Binder substitutions against the protein with UniProt accession A7UA95

Target sequence: ASLSLLSISDLVPDLQFIFFWMSNAIEILYFIQQKSPAYMQTIELMDDKAGSKESLLSATISANEEAMTILEEVIMYTFQQCVYYITKTLYVVLPGLLDCNPFGTEPSSEQCRRAAGVCVCAVCVMPEAVRRVVSVFQTTSDLLQQYQVHSEIQSQMFAYLFFFTNVSLFNQLIDKGPARGWFQRSRVLQIQASVKILLDWAKGAGHNHLAQKFFAKFCSTVTILASPPQQLSQMSWKALCAEHPSLKPVQLHRILTQYQLMAELGPLPIWQPSSEDEAYIYRTVDLLESFENH

Starting binder sequence: SDERLEQRIERLEKRLEEAEQALKEGDLREASRALFELIRELQELLEEADKLGDPELNLRASELYGELLRLILALMEATYARRKGDEDEARQELKELRQAIEEFRERLEELREELS

The two are predicted to dock like this:
Amino acid sequence: ASLSLLSISDLVPDLQFIFFWMSNAIEILYFIQQKSPAYMQTIELMDDKAGSKESLLSATISANEEAMTILEEVIMYTFQQCVYYITKTLYVVLPGLLDCNPFGTEPSSEQCRRAAGVCVCAVCVMPEAVRRVVSVFQTTSDLLQQYQVHSEIQSQMFAYLFFFTNVSLFNQLIDKGPARGWFQRSRVLQIQASVKILLDWAKGAGHNHLAQKFFAKFCSTVTILASPPQQLSQMSWKALCAEHPSLKPVQLHRILTQYQLMAELGPLPIWQPSSEDEAYIYRTVDLLESFENH
Amino acid sequence: SDERLEQRIERLEKRLEEAEQALKEGDLREASRALFELIRELQELLEEADKLGDPELNLRASELYGELLRLILALMEATYARRKGDEDEARQELKELRQAIEEFRERLEELREELS
């Protein structure tokens, strides 16, 4: 039973049940919202013989309000359940993006060409760690389409998944990165390539705007860390804040400190925080992000 | 026609029996499917009543619709209780659900008699 929580494919039957409830509740709510005004108008035009018109209106209003309350409750709970199962799996697979080598196919490059029968081996292979993450997003997309879930709910779902991905990867990089060597130049370039595969998936699936908005903090971090030293060292603190508004002062300061160390740019601070930010660059309580979205 | 409406009521009764059997077998997935199929049948009844311009039929169908949604909510709560491992709450919710299904059937029979 515990092994089934390590793969999104093992959760598909449970997710199918939850999406079945969600999609039906959404469709029923839409039906009531579209039919209620016409039905109420039909009652209003009815001949009122013995005051039964007032009773019909009261009963209809009460039934519709109760129905809408029930359906909204079902939608809320099923959405929360989907997010719980999906993010539980996502939490397990996301760290692999920080350790994988998307360029590590040298021994099989010629083999990949011959097996494909066409010289397009650059399109063939996705690293397993990246595939596991993309599989979570793709399976979620497939289920939402299978059950014809309303586009607004789909957008909310993916907005949260990108937010969760952002927080998980950012926190792991900041917290474990020094010990794991994730700030070294070669590793950062590998991380950037892995993230690009996920961002390309998001673009192809029609969710580019959600990824840009909700995955911004981690992407900004990788962009800074991947920058050539001669370009980054010429940028002021204020310019970096303007280009990367998703990063808090303590976060930017930590990223630049690690960058300077790994790029071997000497011990003297290159980037001087503005006077208004200086009070905040050591606020360690603000260093990591919260998974709670209020 | 009255024959078309009576056929719809018969389909409603069949779906309700499917839901009851599924609950007896502990198959909450099938019970859920059956109750949502009942919703679909009631939606068709409401649309037909609207086309006929029959506000009393619309009201009766709307009342059954609200009762059916309460059954669906009870089933969701029972499912949630079972997933949490609260077997006492799940048992109580399922008992109330089965009782409410019987009350729904009685109201459905009353509707059939009114159409006769």

All structures and effects were computed, not measured by experiment.

Step 1. Leu69Phe, in helix 3 of the binder, was predicted to weaken binding greatly relative to the starting design, the initial reference. Leu69 had rested against a hydrophobic patch formed by target Ala67, Ile70 and Leu71. With phenylalanine, the binder could not be placed reliably, so no new contacts could be assigned. The rigid ring may have been too bulky for the site.

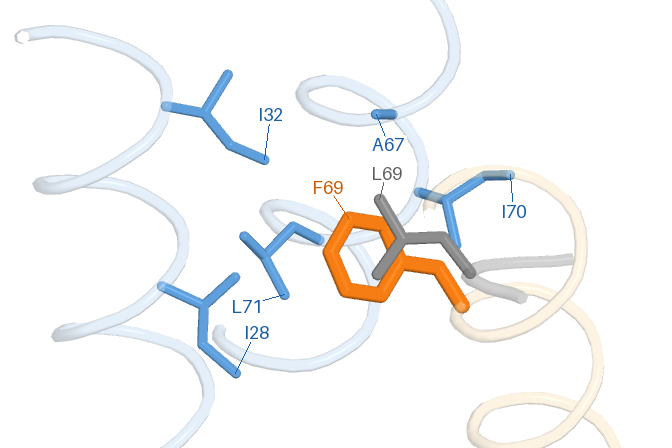
Leu69Phe near target Ile28, Ile32, Ala67, Ile70 and Leu71, with the old side chain in gray, the new in orange and target residues in blue. Here and below, any dashes link polar atoms that lie close in one sampled model; the text goes by what most predictions agree on, which may be fewer bonds.

Step 2. Met76Tyr, also in helix 3, left predicted binding essentially unchanged. Tyrosine met the same target residues as methionine: Trp21, Val74 and Tyr77. The binder shifted, gaining contacts with target Lys35, Thr42 and Met46 but losing hydrogen bonds to Trp21 and the Pro13 backbone. These changes may have offset each other, and Met76 stayed.

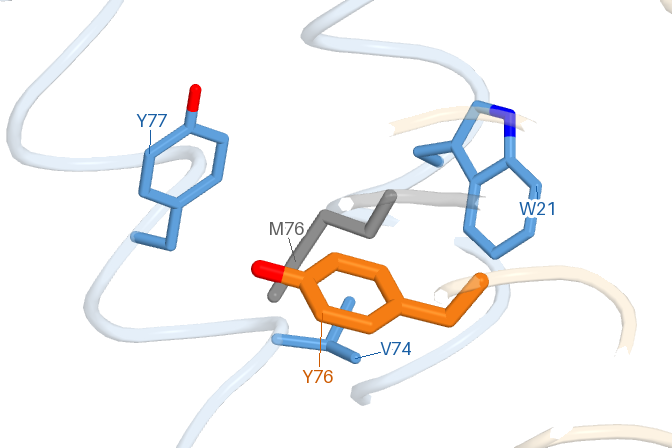
Met76Tyr with target Trp21, Val74 and Tyr77.

Step 3. Met76Val made the design neither more nor less likely to bind, by the model. The shorter side chain kept target Trp21 and Tyr77 but no longer packed against Val74. Elsewhere, binder Glu47 gained a salt bridge to target Lys35, while binder Phe36 lost contact with target Trp21. The reference was unchanged.

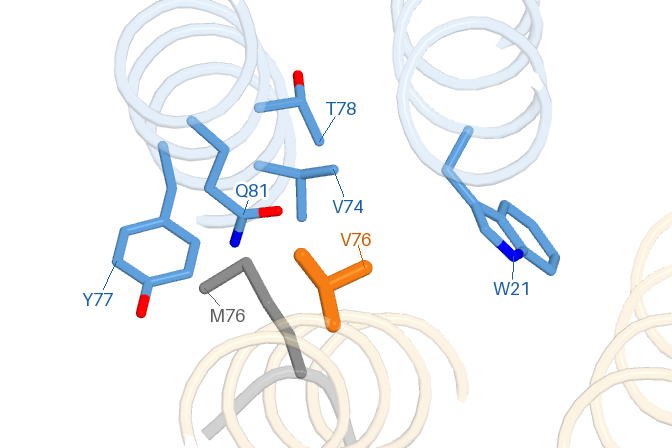
Met76Val beside target Trp21, Val74, Tyr77, Thr78 and Gln81.

Step 4. Met76Ile was predicted to strengthen binding. Like valine, isoleucine kept target Trp21 and Tyr77 and gave up Val74, but it also reached Phe17 and Thr78. Its branched shape, with one more carbon than valine, probably fitted this largely aromatic site more closely. This variant became the reference.

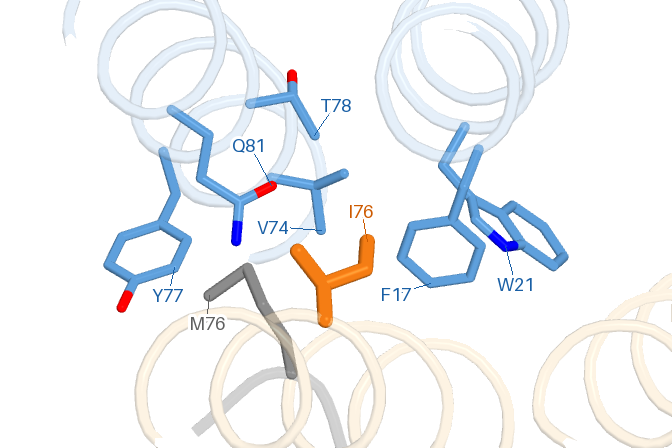
Met76Ile among target Phe17, Trp21, Val74, Tyr77 and Thr78.

Step 5. Arg70Trp, in helix 3, produced a large predicted loss. Arginine had formed a salt bridge with target Glu66, whereas tryptophan only lay against that residue. The binder also moved, and its Ser32 lost the hydrogen bond to target Trp21. Both the missing positive charge and the bulk of the indole ring may have contributed, and Arg70 was retained.

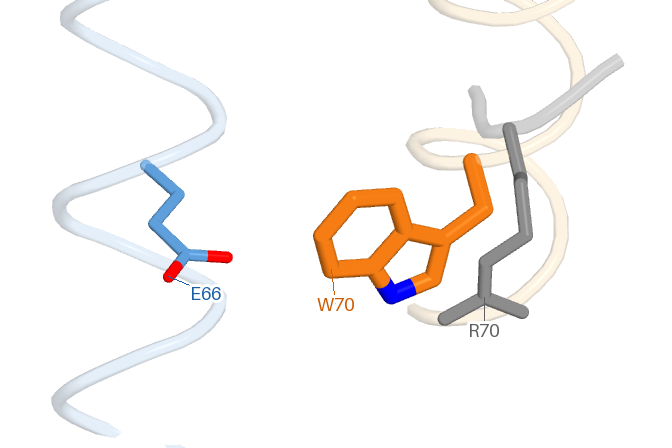
Arg70Trp and target Glu66, with the old binder overlaid on the new pose.

Step 6. With Gly66Glu, in helix 3, predicted binding was much weaker. Glycine had only grazed target Ile70. Glutamate formed hydrogen bonds to target Tyr39 and Thr60, but in a shifted pose in which binder Ile39 lost its packing against target Trp21 and Ile28. Repulsion from the target's own Glu66 may have favored this displacement. The substitution was not kept.

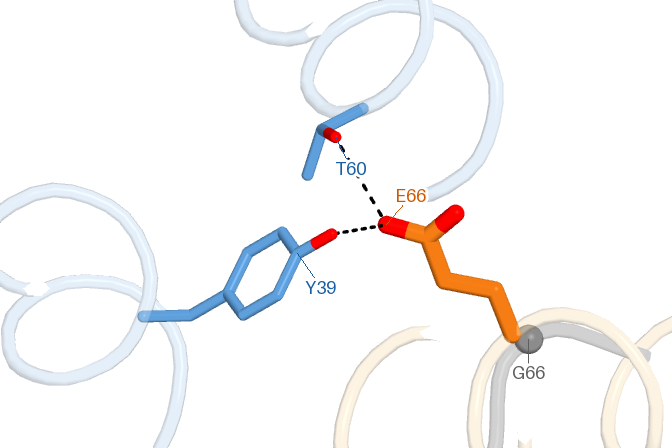
Gly66Glu with target Tyr39 and Thr60, the old binder superimposed on the new pose.

Step 7. Gly66Arg was predicted to boost binding greatly. Where glycine had offered almost no contact, arginine lay along target Glu66 and Ala67 and formed a salt bridge with that glutamate. Binder Leu28 also gained contact with target Phe17, although binder Pro55, Asn58 and Leu59 lost some packing. The opposite results for glutamate and arginine suggested that the sign of the charge mattered here. Arg66 joined Ile76 in the reference.

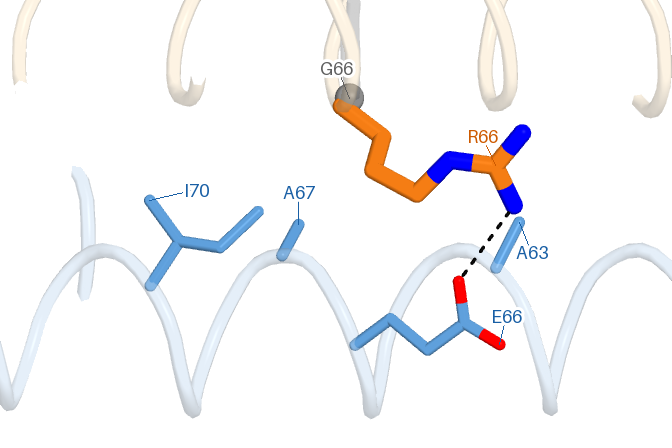
Gly66Arg near target Ala63, Glu66, Ala67 and Ile70.

Step 8. Ser32Phe and Phe36Ile in helix 2, with Tyr65Leu and Ile76His in helix 3, made the design far less likely to bind, by the model. Phe32 could not replace serine's hydrogen bond to target Trp21, while Ile36 still touched target Phe20 and Asn24. Leu65 kept target Ile32 but lost Ile28 and Phe31. His76 formed a hydrogen bond to target Gln81 but gave up Phe17, Trp21 and Val74. Poorer hydrophobic packing was a plausible cause, although no single substitution could be blamed. None was carried forward.

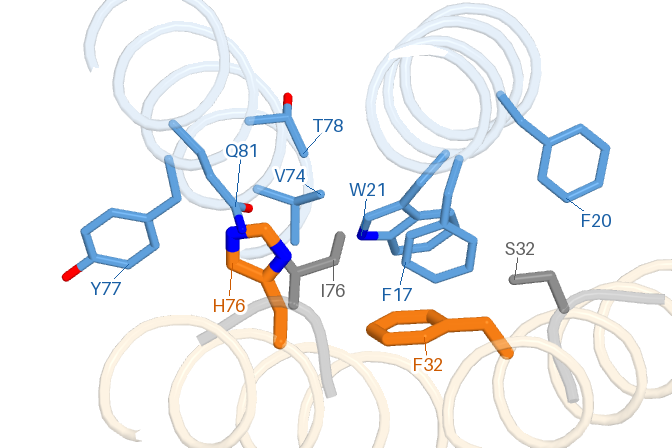
Ile76His and Ser32Phe with target Phe17, Phe20, Trp21, Val74, Tyr77, Thr78 and Gln81.

Step 9. Gln43Phe in helix 2, combined with Ile76Tyr and Arg83Leu in helix 3, was predicted to diminish binding. The binder adopted a different pose, with Tyr76 now reaching target Ala25, Ile28, Ile70 and Leu71. Phe43 kept target Phe31 and added Lys35, while Leu83 met target Phe17 and Tyr77 in place of arginine's salt bridge to Asp14. Losing that bridge and the isoleucine's fit may both have mattered, but the effects could not be separated. The reference stood.

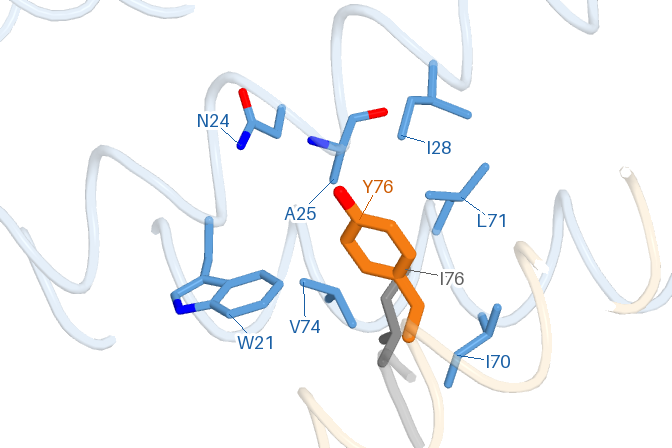
Ile76Tyr near target Trp21, Ala25, Ile28, Ile70, Leu71 and Val74, with the old binder overlaid on the new pose.

Step 10. Glu63Leu, Tyr65Lys, Glu77Val and Arg83Lys, all in helix 3, together had little effect on predicted binding. Binder position 63 remained at the fringe of target Ala63, and Val77 still touched target Tyr77. Lys65 kept only target Ile32. Lys83 preserved the salt bridge to target Asp14 but lost Tyr85. New contacts from binder Tyr80 to target Asp14 and Phe17 may have compensated for the lost packing. The set was not adopted.

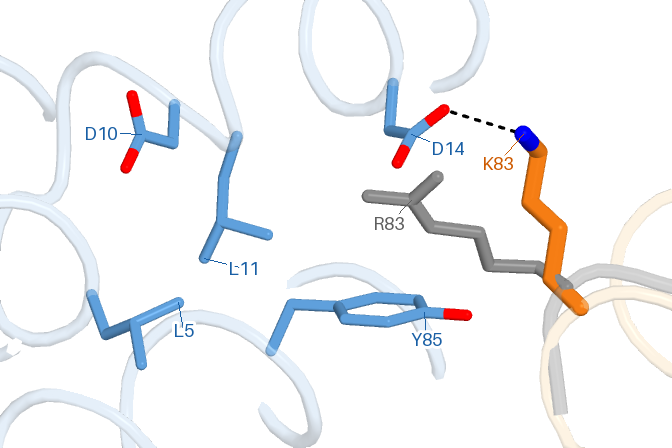
Arg83Lys with target Leu5, Asp10, Leu11, Asp14 and Tyr85.

Step 11. Gln43Glu in helix 2, with Asn58Ile, Tyr65Phe and Glu77Lys in helix 3, gave a slight predicted gain. Glu43 stayed against target Phe31, and Phe65 kept target Ile28 and Ile32 but lost Phe31. Ile58 packed against target Tyr39 and Thr42, where asparagine had made only marginal contact. Lys77 retained target Tyr77 and added a salt bridge to Glu73. The added packing and the charge reversal were plausible contributors, though neither was tested alone. All four substitutions entered the reference.

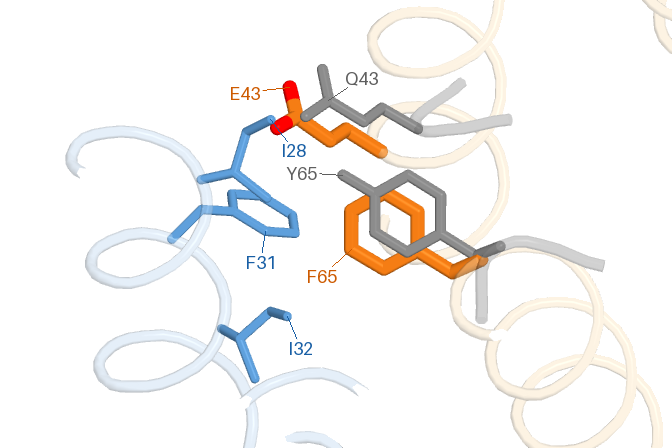
Tyr65Phe and Gln43Glu beside target Ile28, Phe31 and Ile32.

Step 12. After Leu46Ile in helix 2 and Arg70Met, Leu73Arg and Lys77Arg in helix 3, predicted binding was about the same. Ile46 touched target Tyr39 as leucine had. Met70 kept target Ile70 but lost the salt bridge to Glu66. The bridge to target Glu73 passed from binder position 77 to Arg73, which still lay against target Ile70 and Val74. Removing Arg70 seemed better tolerated than in step 5, perhaps because methionine is more flexible than tryptophan or because binder Arg66 was now present. The reference did not change.

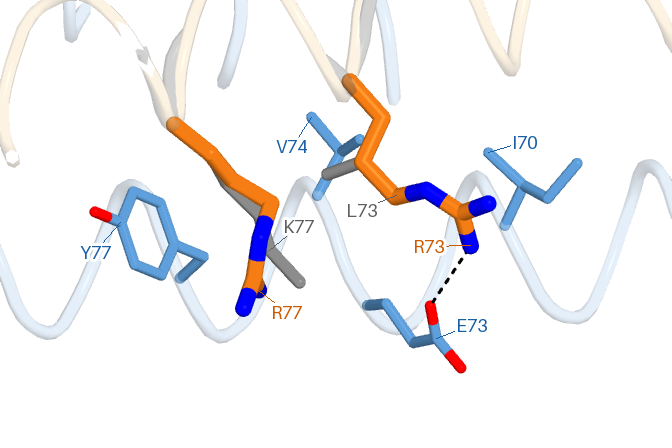
Leu73Arg and Lys77Arg with target Ile70, Glu73, Val74 and Tyr77.

Step 13. Ser32Tyr, in helix 2, brought no appreciable predicted gain or loss. Serine had touched target Phe20 and formed a hydrogen bond with Trp21, whereas tyrosine packed against Phe17 and Trp21 without that bond. Aromatic contact, along with a new hydrogen bond from binder Arg40 to target Asn24, may have made up the difference. Ser32 was kept.

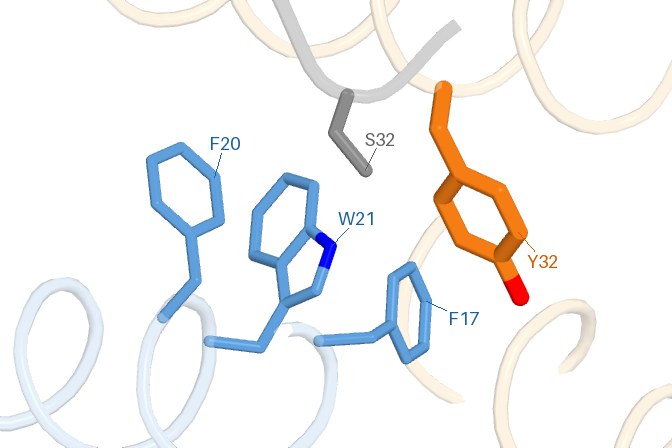
Ser32Tyr near target Phe17, Phe20 and Trp21.

Step 14. Phe36His, in helix 2, left the design about as likely to bind, by the model. Histidine maintained the contact with target Phe20 and replaced packing against Asn24 with a hydrogen bond. This partly polar site appeared to accept either ring, and Phe36 remained.

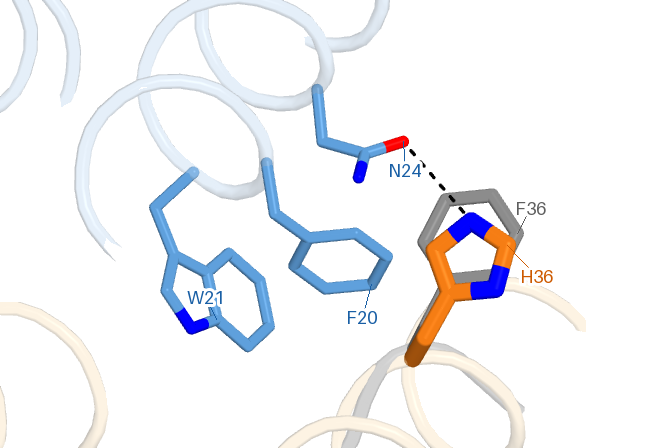
Phe36His with target Phe20, Trp21 and Asn24.

The best design overall was the reference from step 11, carrying Gln43Glu, Asn58Ile, Tyr65Phe, Gly66Arg, Met76Ile and Glu77Lys. Its interface was modelled with confidence, and its predicted binding was far stronger than that of the starting design.

Final binder sequence: SDERLEQRIERLEKRLEEAEQALKEGDLREASRALFELIRELEELLEEADKLGDPELILRASELFRELLRLILALIKATYARRKGDEDEARQELKELRQAIEEFRERLEELREELS

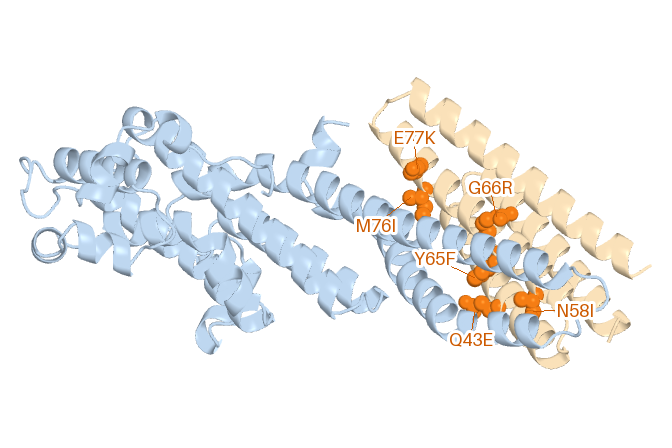
The whole final complex, with the target in pale blue, the binder in pale orange and side chains that differ from the start as orange spheres.

Overall, the predictions favored a hydrophobic face on binder helices 2 and 3, bordered by positive charges. At its center, they favored leucine at 69 against target Ala67, Ile70 and Leu71, and isoleucine at 76 against target Phe17, Trp21, Tyr77 and Thr78. Binder Ile39, Ile58, Phe65, Leu73 and Tyr80 extended this surface, although their individual contributions were not isolated. The largest predicted gain came from arginine at 66, which joined binder Arg70 in pairing with target Glu66. Basic residues at 77 and 83 matched target Glu73 and Asp14, with support only from combined substitutions. Binder positions 32 and 36 were more permissive, accepting tyrosine and histidine respectively. The predictions disfavored phenylalanine at 69, tryptophan at 70 and glutamate at 66, and, less conclusively, histidine at 76 and loss of the positive charge at 83.